# Fitting a nanobody to CbiX

The target is the bacterial cobalamin biosynthesis protein CbiX: MRAILLLGHGSKADGANQSMYQIAQLIKEKGGYETVECAFLGLSPPFIHHGIERCVSQGAREIIVIPYFLLAGEHVRRDLPKKVDEEKEKYPETDIILGPPIGFHPKLAEIILERINEVDGHNKRSQRY

The starting nanobody: QVQLVETGGGLVQPGGSLRLSCAASGFSISNNFSGWARQVPGKGLEWVSYIDGDGTIKYQDSVKGRFTISRDNAKSTVYLQMNSLKPEDTAVYYCATVHKDESISIYQPSWGQGTQVTVSS

Predicted starting complex, target first:
Amino acid sequence: MRAILLLGHGSKADGANQSMYQIAQLIKEKGGYETVECAFLGLSPPFIHHGIERCVSQGAREIIVIPYFLLAGEHVRRDLPKKVDEEKEKYPETDIILGPPIGFHPKLAEIILERINEVDGHNKRSQRY
Amino acid sequence: QVQLVETGGGLVQPGGSLRLSCAASGFSISNNFSGWARQVPGKGLEWVSYIDGDGTIKYQDSVKGRFTISRDNAKSTVYLQMNSLKPEDTAVYYCATVHKDESISIYQPSWGQGTQVTVSS
């Protein structure tokens, strides 16, 4: 069974990570995956080892790790592959694959244009400045 | 629905002791990650201690031998016993746990609101 692990930076701020969980639920429903989990780098649990363990305990034999980042700093680029390699050593019967981050994608421009239009919609409800 | 409430913070002198409690409601803490992080003034959030879902316990090096984490599944409570407190332990302490959200079947964290610990003469 193939599981998906979304990996974010994480934040303790109340509700700050909720959009990532909403995306994970959509991936589960639209992609037909039995297991989609979220994990975070260093700021809030679950940490990457928790996310991997939860995927394995749910029967995963393959885990695709997708970094949920638009920008990946130098520490993420160096540290994340090392953390994934550590998990591969713990779970030799599971194929753990680090995929590409979100990064650049043309659909991101479409999302931004929609957000811009939302501003225009709010302004249209105003009669005067 | 899911709540974590920390208690037991306060002002103590160096060398003193405090016991923090984190009462959980709305889910079972059995087999789930539970732990304590702290916000030190002027620094970012850092992990102090946690119990993983399989029962493995970890401590930050600076608190090993002074702090002890435990949990009582019957009371749905996680504890942090803090002995030999130092001024550098001054922080807001947050309880956190990871549990399976039944509505989306994805494991999610919950955080408490924090309790202040101040170690000063």

The site on CbiX includes a helix bearing Q18, Y21, A24 and Q25, a strand with V36, E37 and C38, and a loop running from G42 to F47. The helical residues H49, H50 and R54 follow that loop, and K12 belongs to another loop.

At the outset, the nanobody's CDR3 lies across the target's Y21, P45 and P46, while CDR1 and CDR2 meet H50 and the framework touches K12, P45 and F47. Residues are numbered sequentially along each chain, not by an antibody scheme, and every mutation is in the nanobody. All structures and binding effects here are computed, not measured.

## CDR3 and the Y21 helix

The first step combines G53->A in CDR2 with V98->I and Y107->F in CDR3, and computed binding goes down. Originally, G53 has no steady contact, V98 rests on the target's P45 and P46, and Y107 touches its E37 and R54. The variant cannot be placed reliably, so the cause is unclear, and the starting design remains the running best.

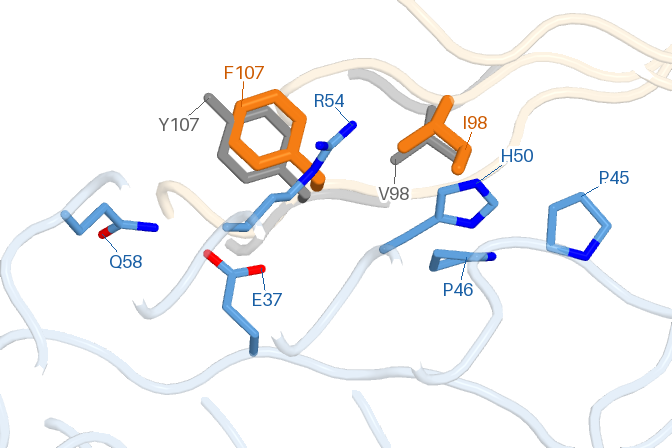
Y107->F and V98->I near the target's E37, P45, P46 and R54, with old side chains in gray, new ones in orange and target residues in blue. The close-ups each come from a single predicted structure, whose polar contacts are dashed; a bond that most other predictions lack is treated as absent in the text.

Next come I104->Y, S105->R and I106->F, which together outperform the start in silico. F106 keeps the isoleucine's contacts with the target's Y21, A24 and Q25 and trades E37 for V36 and C38, suggesting that a flat, nonpolar ring fits well between helix and strand. Y104 leaves the target's Q25 to hydrogen-bond with Q18. R105 only grazes Q25, and the backbone hydrogen bond from position 105 to the target's K28 is lost. All three mutations are carried forward, with the credit shared.

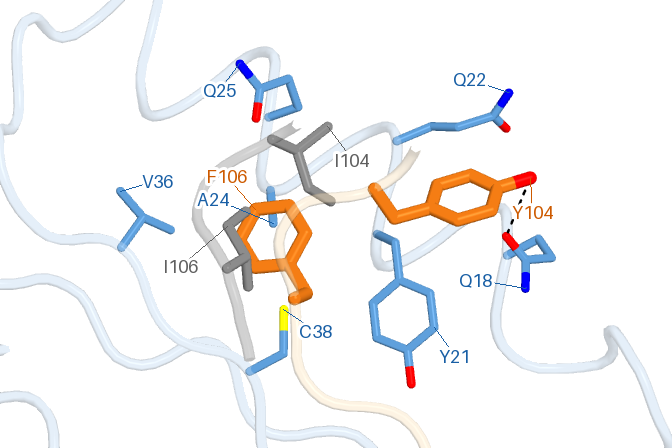
I106->F and I104->Y among the target's Q18, Y21, A24, Q25, V36 and C38.

## The histidines and the helix face

With D52->E and F106->Y, computed binding is essentially unchanged. The longer acid in CDR2 hydrogen-bonds to the target's H49 as well as H50. The tyrosine gains hydrogen bonds to the target's Q25 but loses touch with V36. The extra polar contacts bring no net benefit, and neither mutation is kept.

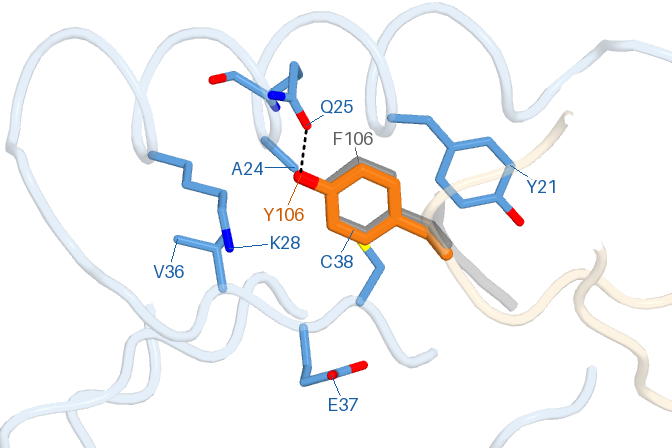
F106->Y beside the target's Y21, A24, Q25, V36 and C38.

The next step pairs D52->E with Y104->I and comes out ahead in the prediction. E52 again reaches both target histidines. Position 104, an isoleucine once more, gives up the hydrogen bond to the target's Q18 and settles against Y21. A nonpolar contact with that ring may be worth more than a polar bond that competes with water, though neither mutation is tested alone. Both join the running best.

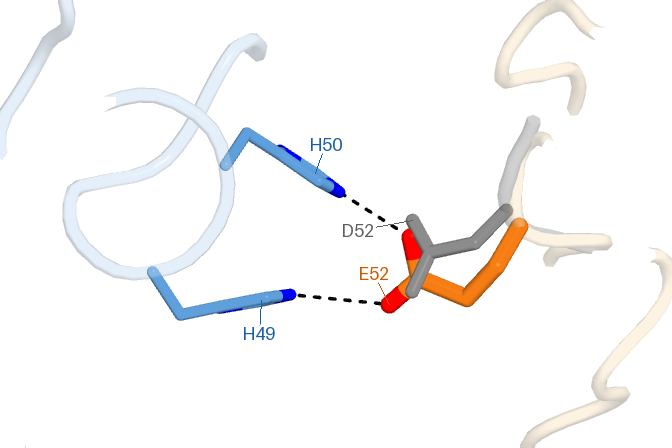
D52->E next to the target's H49 and H50.

## Around the prolines and R54

V98->D and Q108->V follow, and computed binding goes up. The valine at 98 offered only nonpolar contact with the target's P45 and P46; the aspartate still touches P45 and forms a salt bridge with R54. V108 lies against the target's Y21 as the glutamine did, but with a wholly nonpolar side chain. The nanobody's P109 and W111 also gain contacts with the target's S44. The charge pair is an appealing explanation, although the mutations arrive together, and both are kept.

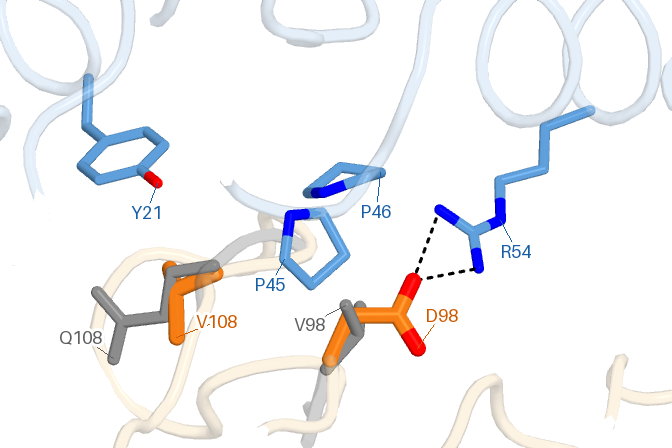
V98->D and Q108->V with the target's Y21, P45, P46 and R54.

The combination of F33->G, D98->Y and F106->A underperforms by a wide margin in silico, with no dependable binding mode. It strips away the CDR1 ring that covers the target's P45, F47 and H50, the acid that pairs with R54, and the ring between helix and strand. Any of these losses could matter, and the running best stands.

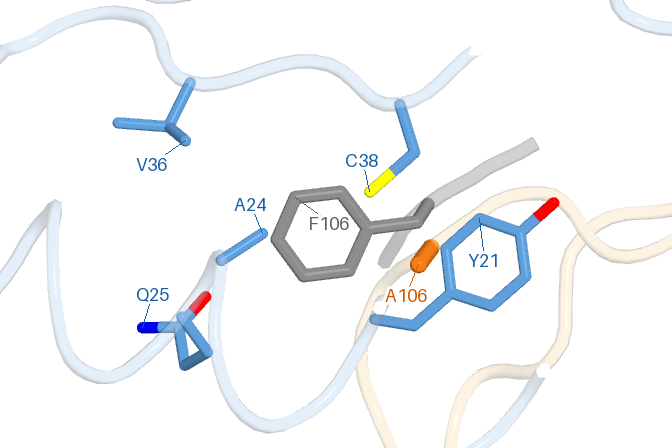
F106->A facing the target's Y21, A24, Q25, V36 and C38.

## The helix and strand

After I104->K and F106->M, computed binding drops sharply. Both original residues lie against the target's Y21, and F106 extends to V36 and C38. Lysine brings a charge to a nonpolar contact, while methionine swaps a rigid ring for a flexible chain. Those are plausible costs, but the variant's position is too uncertain to confirm them, and it is set aside.

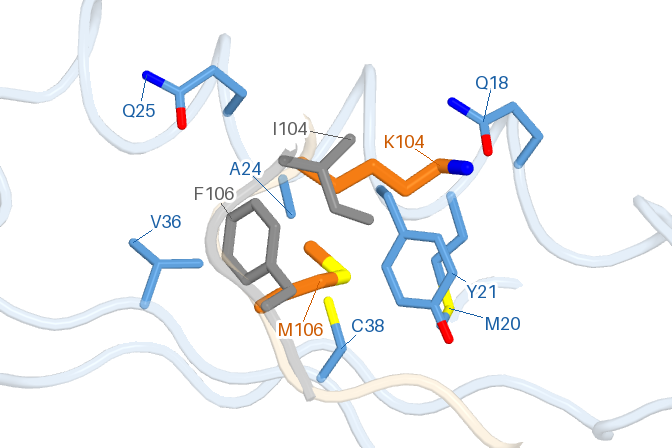
F106->M and I104->K overlaid on the earlier design's pose, near the target's Y21, A24, Q25 and V36.

## CDR1 and CDR2

The step that makes N32->T, S34->M and E52->D comes out ahead in the prediction. Positions 32 and 34 have no steady target contact before or after, and D52 now bonds to both H49 and H50 of the target, just as the glutamate did. Elsewhere, the nanobody's W47 gains a hydrogen bond to the target's G42 backbone and its Y50 meets the target's F47, while W111 loses a hydrogen bond to the target's S44. The mutated residues' own contacts do not explain the gain; a subtle change in how the nanobody sits might. This becomes the running best.

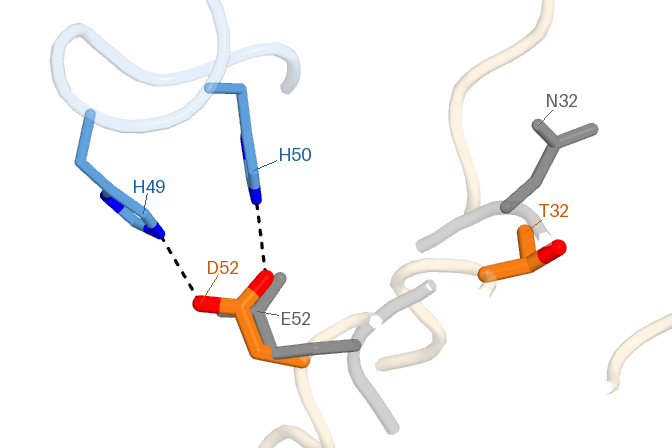
E52->D and N32->T, shown with the target's H49 and H50.

## CDR3 along the proline loop

D52->T, Y107->W and P109->W together send computed binding far down, and the model finds no convincing placement. Before the change, D52 bonds to the target's histidines, Y107 leans on its R54, and P109 sits against its S44 and P45. The tryptophans may be too bulky for these spots, and threonine gives up the acid's charge. None is kept.

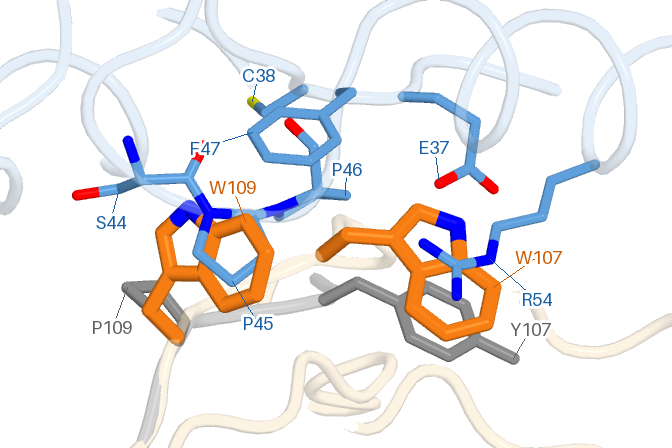
P109->W and Y107->W laid onto the earlier design's pose, by the target's S44, P45, P46 and R54.

With T97->H, D98->T and Y107->L, the design falls far behind in the prediction and is discarded. T97 only brushes the target's P45, but D98 and Y107 both engage R54, one by charge and the other by close contact. Replacing both may leave that arginine poorly partnered, although there is no trustworthy complex to inspect.

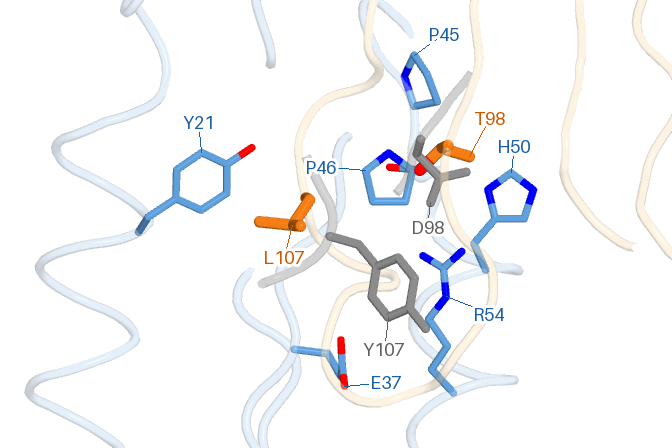
Y107->L and D98->T superimposed on the earlier design's pose, near the target's P45, P46 and R54.

Pairing F106->Q with Y107->L also underperforms heavily in silico, leaving the docking uncertain. Glutamine puts a polar amide where the phenylalanine meets the target's A24, V36 and C38, and leucine removes the ring beside R54. The nanobody's D98 is untouched, so that acid is evidently not enough by itself. The running best holds.

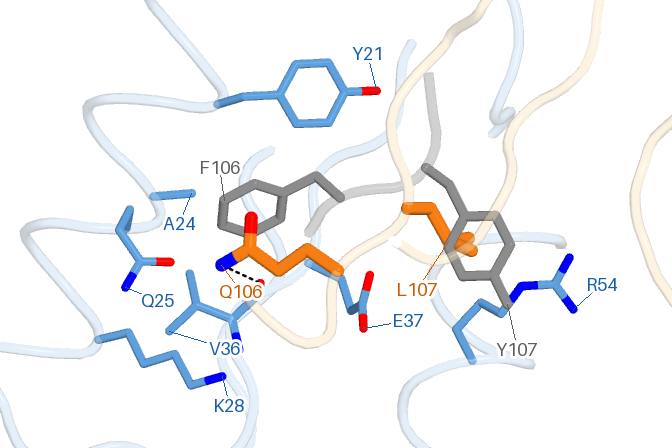
F106->Q and Y107->L with the target's Y21, A24, Q25, V36 and R54.

For T97->M with D98->I, computed binding goes down steeply, and the pair is dropped. Isoleucine could in principle cover the target's P45 and P46, but it cannot replace the aspartate's salt bridge to R54. Methionine adds length where threonine just reached P45. With no reliable structure, the two effects cannot be separated.

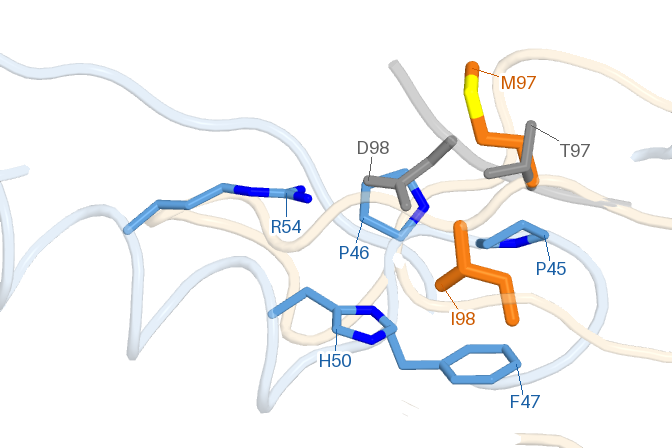
D98->I and T97->M placed on the earlier design's pose, beside the target's P45, P46 and R54.

## The surfaces of F47 and R54

F33->L, Y50->F and Y107->I come out far behind in the prediction, again without a settled binding mode. In the running best, which stays in place, the nanobody's F33 and Y50 both touch the target's F47, and its Y107 touches R54. Branched aliphatic side chains may be poor substitutes for the broad rings at 33 and 107, and the hydroxyl lost at 50 could also count.

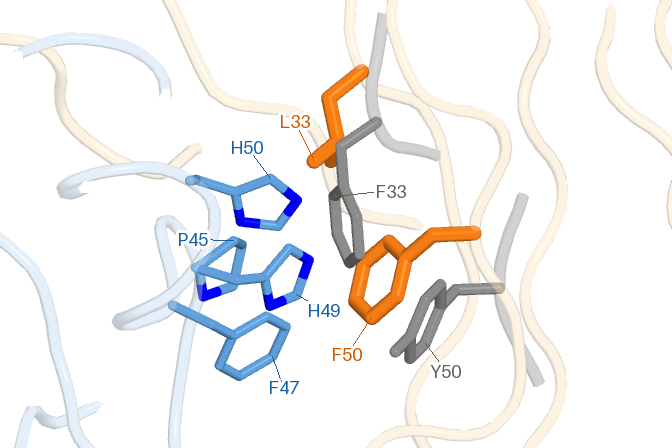
F33->L and Y50->F near the target's P45, F47, H49 and H50.

The next step, D98->S, I104->S and Y107->R, lowers computed binding greatly and is not kept. S98 still touches the target's prolines but loses the salt bridge, and S104 no longer holds on to the target's Y21. R107 puts a positive charge next to the target's R54, while the nanobody's D54 ends up close to the target's E53. Replacing attraction with like-charge neighbors probably contributes to the drop.

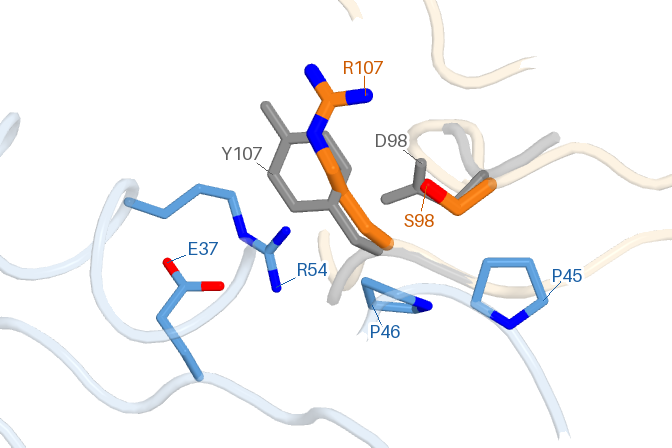
Y107->R and D98->S around the target's E37, P45, P46 and R54.

F33->Y with V108->I underperforms in silico. Each new residue keeps its predecessor's partners on the target: P45, F47 and H50 for position 33, and Y21 for 108. However, the nanobody's W47 loses its hold on the target's G42, P45 and F47. The slightly larger side chains may nudge the framework away from that loop. The running best is unchanged.

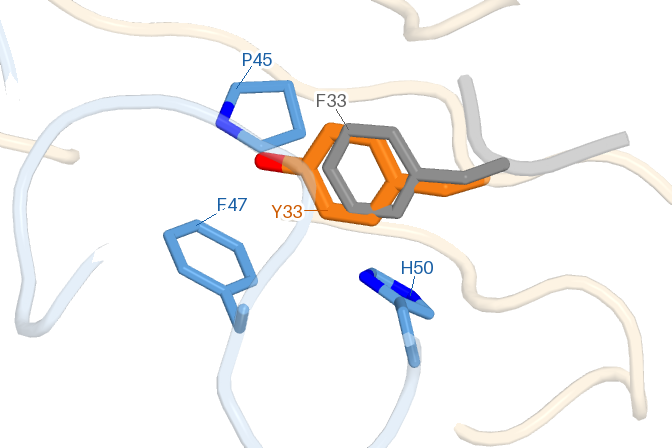
F33->Y against the target's P45, F47 and H50.

With D98->E and Y107->N, computed binding goes down. E98 preserves the proline contacts and the salt bridge to the target's R54, and N107 stays against that arginine and adds a hydrogen bond. The nanobody's F106, though, slips off the target's V36. The contacts explain this result only partly, but a small amide may cover less than the tyrosine ring did. Neither mutation is adopted.

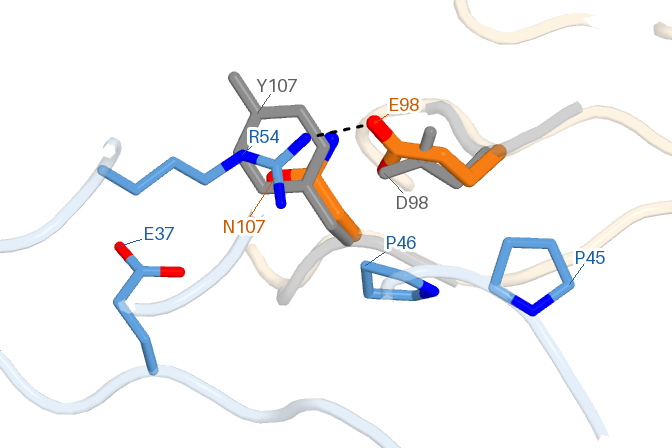
D98->E and Y107->N near the target's P45, P46 and R54.

The combination of T97->R and D98->E comes out far behind in the prediction and cannot be docked with confidence. Since E98 could still pair with the target's R54 in the previous step, suspicion falls on R97, a long, positive side chain replacing a threonine that only skimmed the target's P45. It is not tested alone, and the pair is discarded.

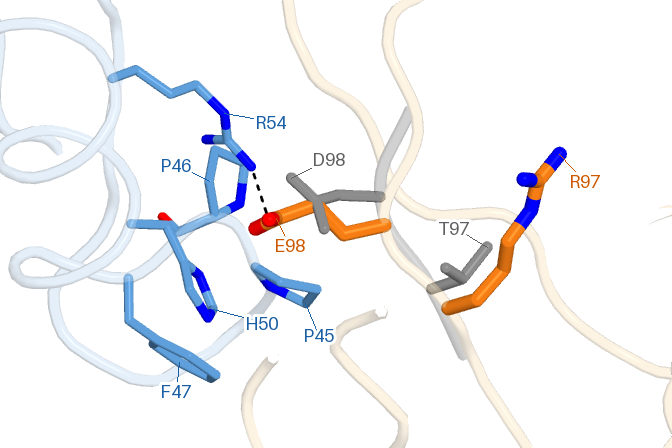
D98->E and T97->R overlaid on the earlier design's pose, with the target's P45, P46, F47 and R54.

## What CbiX wants from a binder

The overall best is the design that emerges from N32->T, S34->M and E52->D: QVQLVETGGGLVQPGGSLRLSCAASGFSISNTFMGWARQVPGKGLEWVSYIDGDGTIKYQDSVKGRFTISRDNAKSTVYLQMNSLKPEDTAVYYCATDHKDESIRFYVPSWGQGTQVTVSS

It differs from the start by N32->T, S34->M, V98->D, S105->R, I106->F and Q108->V. It far outperforms the start in silico, though its modelled interface is only moderately confident.

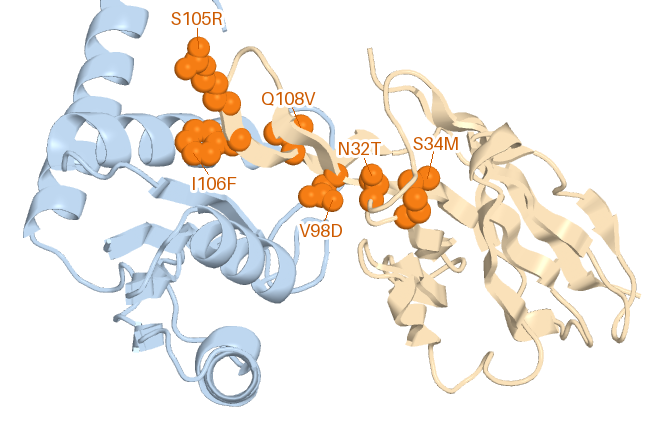
The final complex, with the target in pale blue, the nanobody in pale orange and side chains that differ from the start as orange spheres.

Because mutations always arrive in groups, the preferences at single positions are inferences. On the helix side, the predictions favor a phenylalanine at 106 spanning the target's Y21, A24, Q25, V36 and C38, with tyrosine apparently tolerated. Nonpolar I104 and V108 complete the cover over the target's Y21.

At the target's R54, they favor an aspartate at 98 and a tyrosine at 107. The target's H49 and H50 suit an acid at 52, either aspartate or glutamate. The target's loop from G42 to F47 is best met by the nanobody's F33, W47, Y50, P109 and W111, with the framework's L45, Y94 and W111 resting on the target's K12.

The predictions disfavor combinations that remove the rings at 33, 106 or 107, add bulk at 97 or 109, drop the acid at 98, or bring a positive charge near the target's R54. Extra hydrogen bonds do not reliably help. The favored design combines well-fitted nonpolar contacts with acids facing the target's arginine and histidines.